Scientist: The target is a bacterial DUF4286 domain-containing protein: MIVFNETIKIDETIHQEWLAWMKEVHLPNVMATGKFTEHRVCRLLHDDEDGGVTYAIQYYSPDMETFQQYQQEHAAQLQRSHMERYKDRYVAFRTLMEMV

The starting design is an 85-residue minibinder: NNNGPPKKIISLEPEMAKDDPKLRKKLVKQLIKLLKHFIKNVPGFTPRDFEKLLDDIEKSSDLKGDEKKKIKKELREFYAKLIAQ

In silico complex, binder last:
């Protein structure tokens, strides 16, 4: 099982609107690719003095081959749609992990 | 419900806006804070995982050379303090 994790720190003035768009538009589009069996969304509970709200979004893929198909066929378009909408309002990093 | 937490880091890919130099400097600081939080809170994070993270930062296409140096320096100082405790 492969875990594709996105850690996103989003501007505190828009994070509720961002979360609504993620749940209503972006996450359904990612799941509709058929390359992930499950997703989870968590808000990180820590003191953040700089403003901004941090979310962890995890997508679960059966194996590396299925995840690589997502990267080849879908990732660029989906990541671009998010970037174009929220440019300059977030930082992120993506972590690819394996369940052992 | 047998989903255990992920235990092995295969890759890390930072993402940052490319346009405004002043904004990039702010975003680099925010990225460093996110990465410090990640290191502190990932269960079973090893020194080998840390070296892999630094290598992934070096290989990033979204970061400039001076930004990579700053991020790696900050993370090395943070991690050294973290494991000394």
């Amino acid at each position: 099982m492969i875990v594709f994790n996105e850690t996103i720190k989003i501007d505190e003035t828009i994070h509720q609107e961002w979360l609504a768009w993620m749940k209503e538009v972006h996450l359904p589009n990612v799941m509709a690719t058929g390359k992930f069996t499950e997703h989870r969304v968590c808000r990180l509970l820590h003191d953040d003095e700089d403003g901004g709200v941090t979310y962890a979004i995890q997508y679960y893929s059966p194996d590396m081959e299925t995840f690589q198909q997502y990267q080849q066929e879908h990732a660029a378009q989906l990541q671009r749609s998010h970037m174009e909408r929220y440019k300059d309002r977030y930082v992120a990093f993506r972590t690819l992990m394996e369940m052992v | 419900n047998n989903n255990g937490p992920p235990k092995k880091i295969i890759s890390l890919e930072p993402e940052m806006a490319k346009d405004d130099p002043k904004l990039r400097k702010k975003l680099v600081k925010q990225l460093i804070k996110l990465l410090k939080h990640f290191i502190k809170n990932v269960p079973g994070f090893t020194p080998r995982d840390f070296e892999k993270l630094l290598d992934d930062i070096e290989k990033s296409s979204d970061l400039k050379g001076d930004e990579k140096k700053k991020i790696k320096k900050e993370l090395r100082e943070f991690y050294a303090k973290l494991i000394a405790q």

How does it sit?

Colleague: Every structure and outcome here is a computed prediction, with no measurement behind it. The binder's first strand pairs with the target's, making backbone hydrogen bonds to target A92, R94, L96 and E98. Its first helix lays L27 against target V91, and L31, L34, L35 and F38 around target F93.

Scientist: What does K7L do in that binder strand?

Colleague: The calculation has no real preference. Lysine only grazes target E98 and V100, whereas leucine rests against target M97 and M99. That nonpolar contact brings no clear benefit, so the start remains the parent.

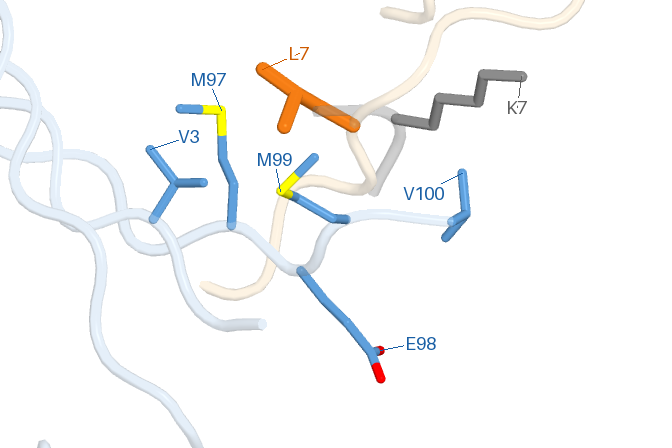
K7L near target M97, E98, M99 and V100, with the old side chain gray, the new one orange and target residues blue. Throughout, dashed lines are the polar contacts of just the one model drawn; some don't hold up in repeat predictions, and the text doesn't count them.

Scientist: And L35R, in the helix?

Colleague: It is disfavored. Leucine sits against target F93, and the mutant cannot be placed with confidence. A charged side chain probably suits that aromatic patch poorly.

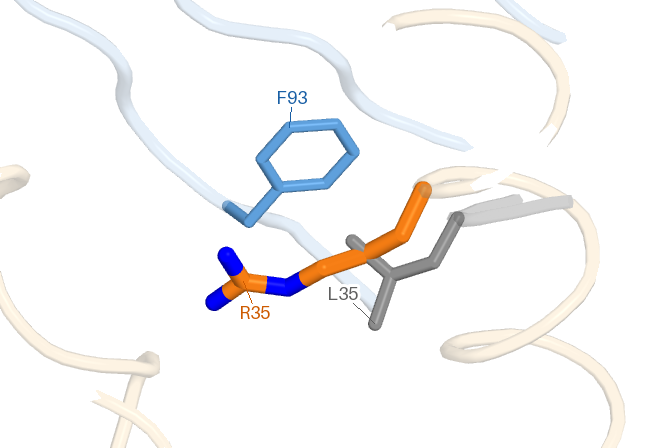
L35R beside target F93.

Scientist: What about P6Y+I10Y?

Colleague: The pair ranks level with the parent and is not kept. Loop position 6 stays at the fringe of the interface. On the strand, Y10 retains isoleucine's contacts with target M64, L96 and M97 and adds a hydrogen bond to target E98, so there seems to be room for a ring.

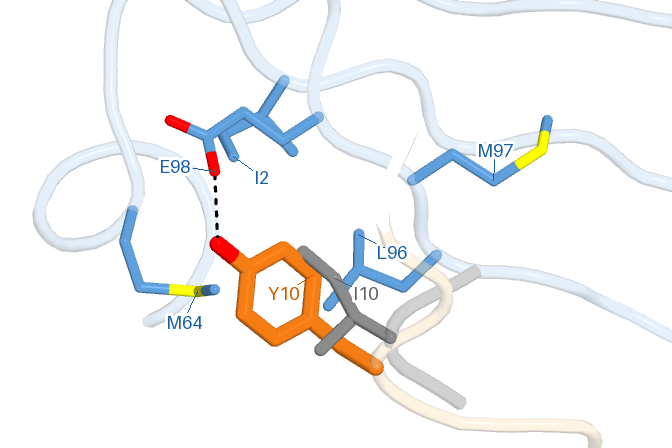
I10Y among target M64, L96, M97 and E98.

Scientist: Does H37N matter?

Colleague: It makes little difference, and the parent stays. Histidine reaches from the helix to target L44 and H46, while asparagine finds no lasting partner, suggesting those contacts contribute little.

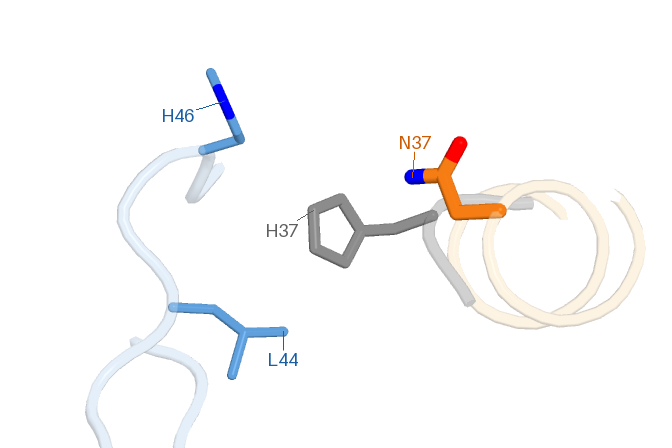
H37N beside target L44 and H46.

Scientist: How does P6A+L27I fare?

Colleague: It is neither favored nor disfavored, so neither mutation carries forward. A6 gains a backbone hydrogen bond to target V100, and I27 covers target V91 as the similarly sized leucine does.

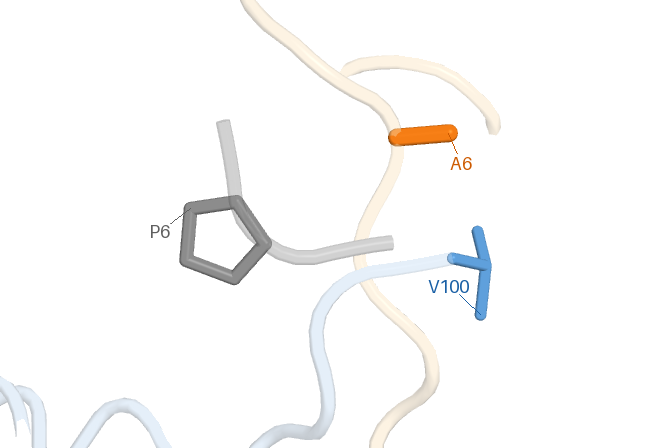
P6A near target V100, with the old binder laid onto the new pose.

Scientist: And L23H, in the helix?

Colleague: The calculation is indifferent, leaving the parent in place. Leucine leans on target D88 and histidine only brushes it. A nonpolar contact with an acidic residue may be worth little.

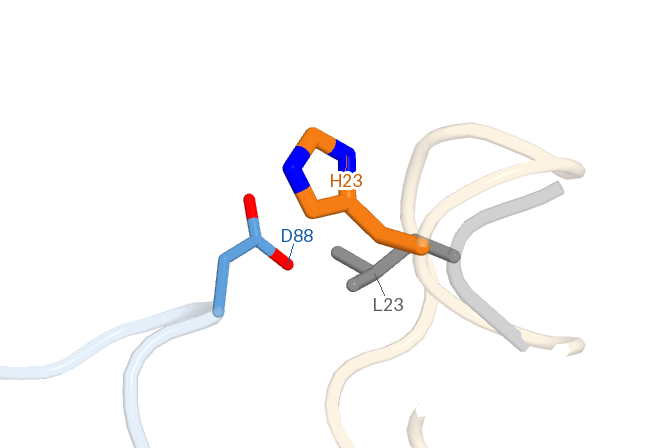
L23H beside target D88.

Scientist: What happens with P6K+P14V?

Colleague: This mutant ties with the parent and is set aside. K6 hydrogen-bonds to target V100 through its backbone, as alanine does. In the strand, valine at 14 skims target A92 and F93 much like proline.

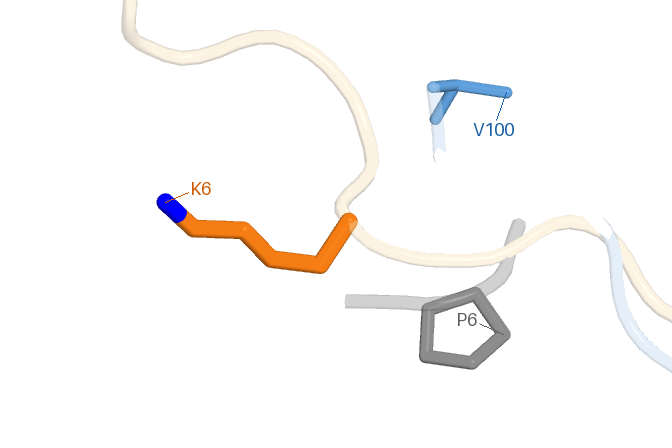
P6K near target V100, with the old binder laid onto the new pose.

Scientist: What of L27W+L31S, both in the helix?

Colleague: The calculation disfavors it. The leucines cover target V91 and F93, and the mutant has no reliable placement. Tryptophan may crowd the site, or small, polar serine may leave it uncovered, but the effects cannot be separated.

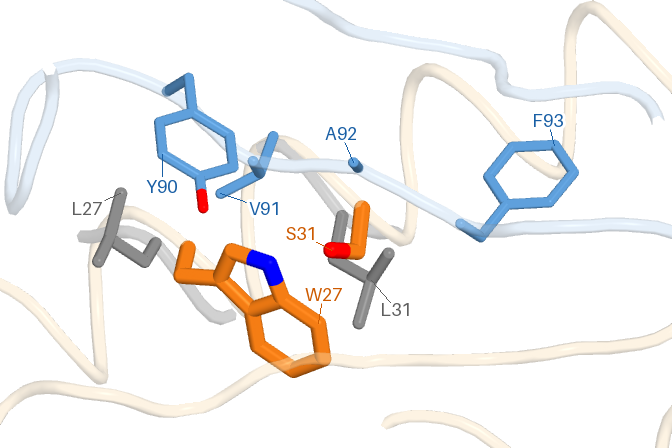
L27W+L31S near target Y90, V91, A92 and F93, with the mutant laid onto the parent's pose.

Scientist: And G4V, in the N-terminal loop?

Colleague: The ranking is essentially unchanged, and glycine stays. Neither residue keeps in contact with the target, so the added side chain has no evident partner.

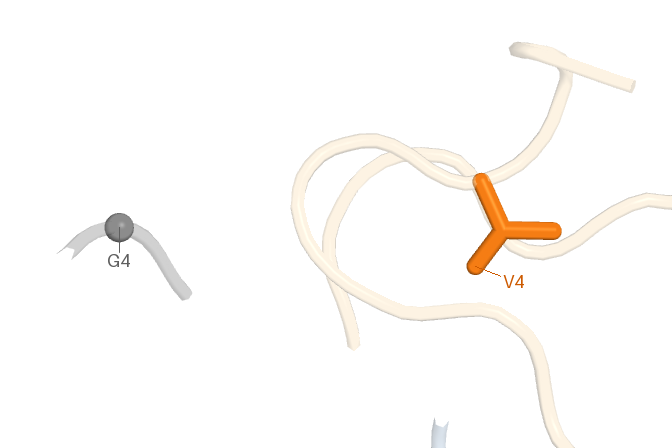
G4V, with the old binder laid onto the new pose and no target residue close enough to draw.

Scientist: How about K7V+A17Q?

Colleague: It is favored by the calculation and becomes the parent. Valine, whose branched shape suits strands, settles against target M97, which lysine does not. In the loop, position 17 trades alanine's contact with target D88 for glutamine's with target M83. Binder L31 and L34 also pick up target V91 and T7, respectively. Either mutation, or both, could be responsible.

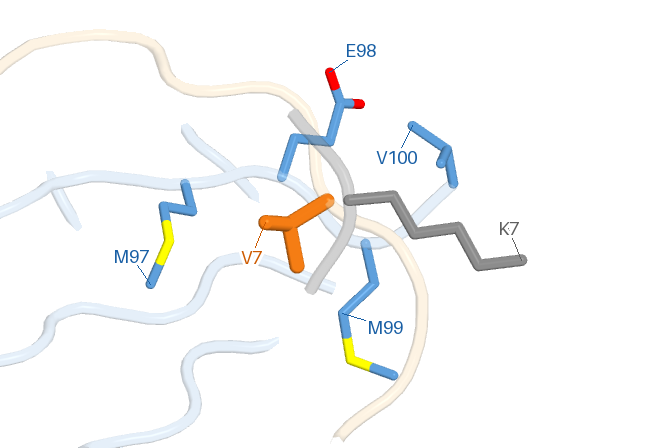
K7V beside target M97, E98, M99 and V100.

Scientist: What does L35A do to this parent?

Colleague: That mutation is disfavored and dropped. Alanine no longer reaches target F93, and binder L31 loses target V91. Together with the arginine result, this suggests position 35 needs both bulk and nonpolar character.

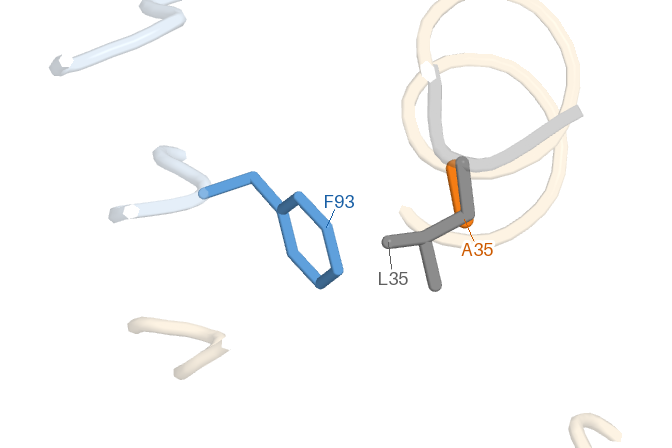
L35A beside target F93.

Scientist: And V7A?

Colleague: The calculation disfavors it, so valine stays. Alanine still touches target M97, though binder Q30 loses its contact with target K9. The local contacts hardly explain the result; valine's greater bulk or preference for strands may matter.

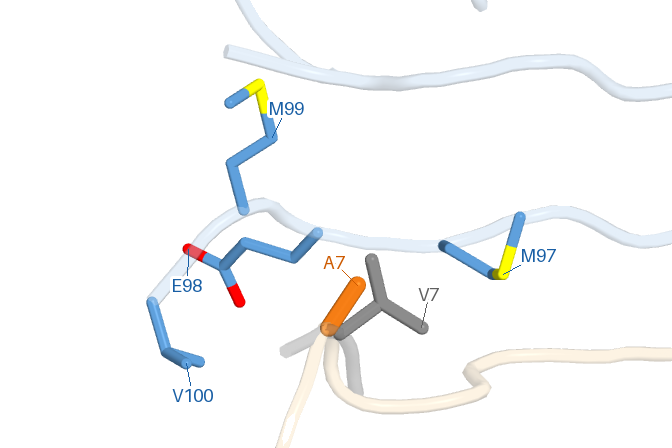
V7A beside target M97, E98, M99 and V100.

Scientist: What about P14I, in the strand?

Colleague: It is strongly favored, making this mutant the parent. Isoleucine, like proline, only skims target A92 and F93, so its own contacts offer no explanation. Along the strand, binder V7 and I10 gain target E98 and binder L12 gains target T95, while L31 in the helix loses target V91. Isoleucine may help the strand settle. Removing proline may not be enough, since valine here, paired with P6K in an earlier parent, is neutral.

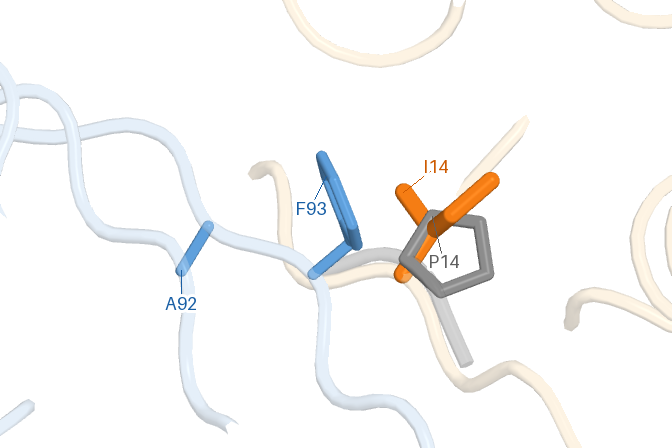
P14I near target A92 and F93.

Scientist: How does E15M+L31F come out?

Colleague: It is heavily disfavored, and the parent stands. On the strand, E15 forms a hydrogen bond with target Y90 and a salt bridge with target R94. Methionine keeps the backbone pairing with target A92 and lies against R94, but makes neither side-chain bond. In the helix, F31 presses on target F93, which leucine only grazes in this parent. New salt bridges from binder E13 and K33 to target R94 and D50 do not compensate. Losing the glutamate is a plausible cause, but the larger ring could also disturb the helix's fit.

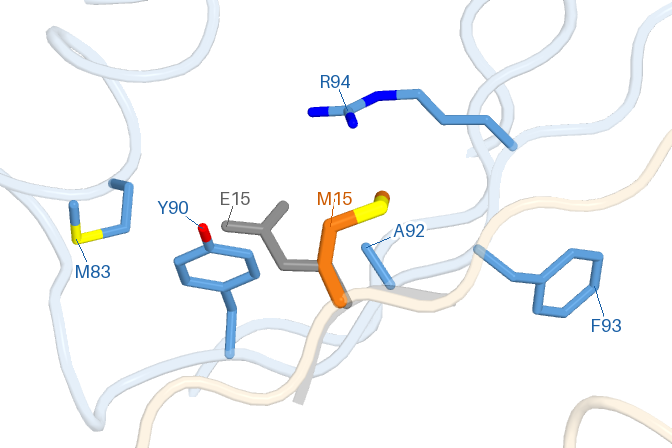
E15M among target Y90, A92, F93 and R94.

Scientist: And K18S+L27Y?

Colleague: The calculation favors the pair, and both carry forward. In the loop, lysine rests against target D88, whereas serine hydrogen-bonds to it. Y27 keeps leucine's contact with target V91, adds target Y90, and hydrogen-bonds to the backbone of target D88 and Y90. A ring tipped with a hydroxyl seems suited to this border between nonpolar surface and available backbone, though neither mutation is seen alone.

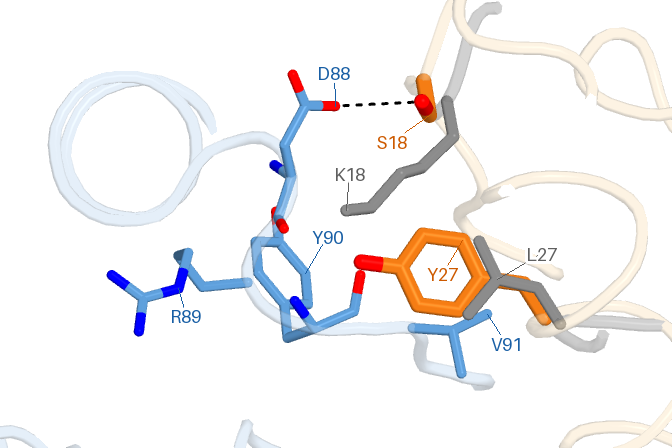
K18S+L27Y beside target D88, R89, Y90 and V91.

Scientist: What does P5V do?

Colleague: It comes out about even and is not adopted. Both residues lie against target M99 from the binder's loop, and a new hydrogen bond from binder N2 to target Y60 brings no evident advantage.

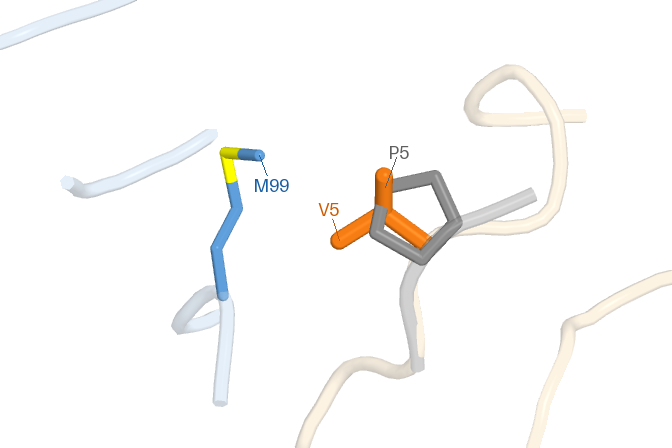
P5V beside target M99.

Scientist: Which design is best overall?

Colleague: The one carrying K7V+P14I+A17Q+K18S+L27Y is strongly favored over the start, with a confidently predicted interface. Its sequence is: NNNGPPVKIISLEIEMQSDDPKLRKKYVKQLIKLLKHFIKNVPGFTPRDFEKLLDDIEKSSDLKGDEKKKIKKELREFYAKLIAQ

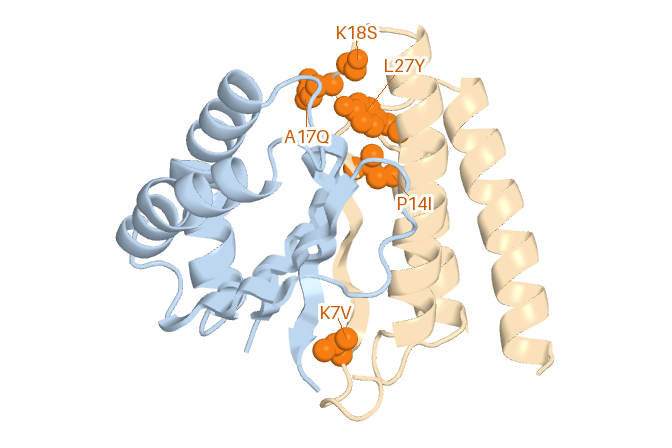
The final complex, with the target pale blue, the binder pale orange and side chains that differ from the start as orange spheres.

Scientist: So what does this target want from a binder?

Colleague: The predictions favor a strand paired along target A92 to E98, with branched nonpolar residues at binder positions 7 and 14, specifically valine and isoleucine. They favor keeping binder E15 facing target Y90 and R94, and a helix that covers target F93 with L34, L35 and F38. Binder Q17 near target M83, S18 at target D88 and Y27 over target Y90 and V91 belong to the favored design too, although the evidence for these and for E15 comes from paired mutations.

They argue against alanine or arginine at binder position 35, alanine at 7, and the combinations L27W+L31S and E15M+L31F. The mutants at binder positions 4 to 6, 23 and 37 change little, and an extra contact alone is no assurance of stronger predicted binding.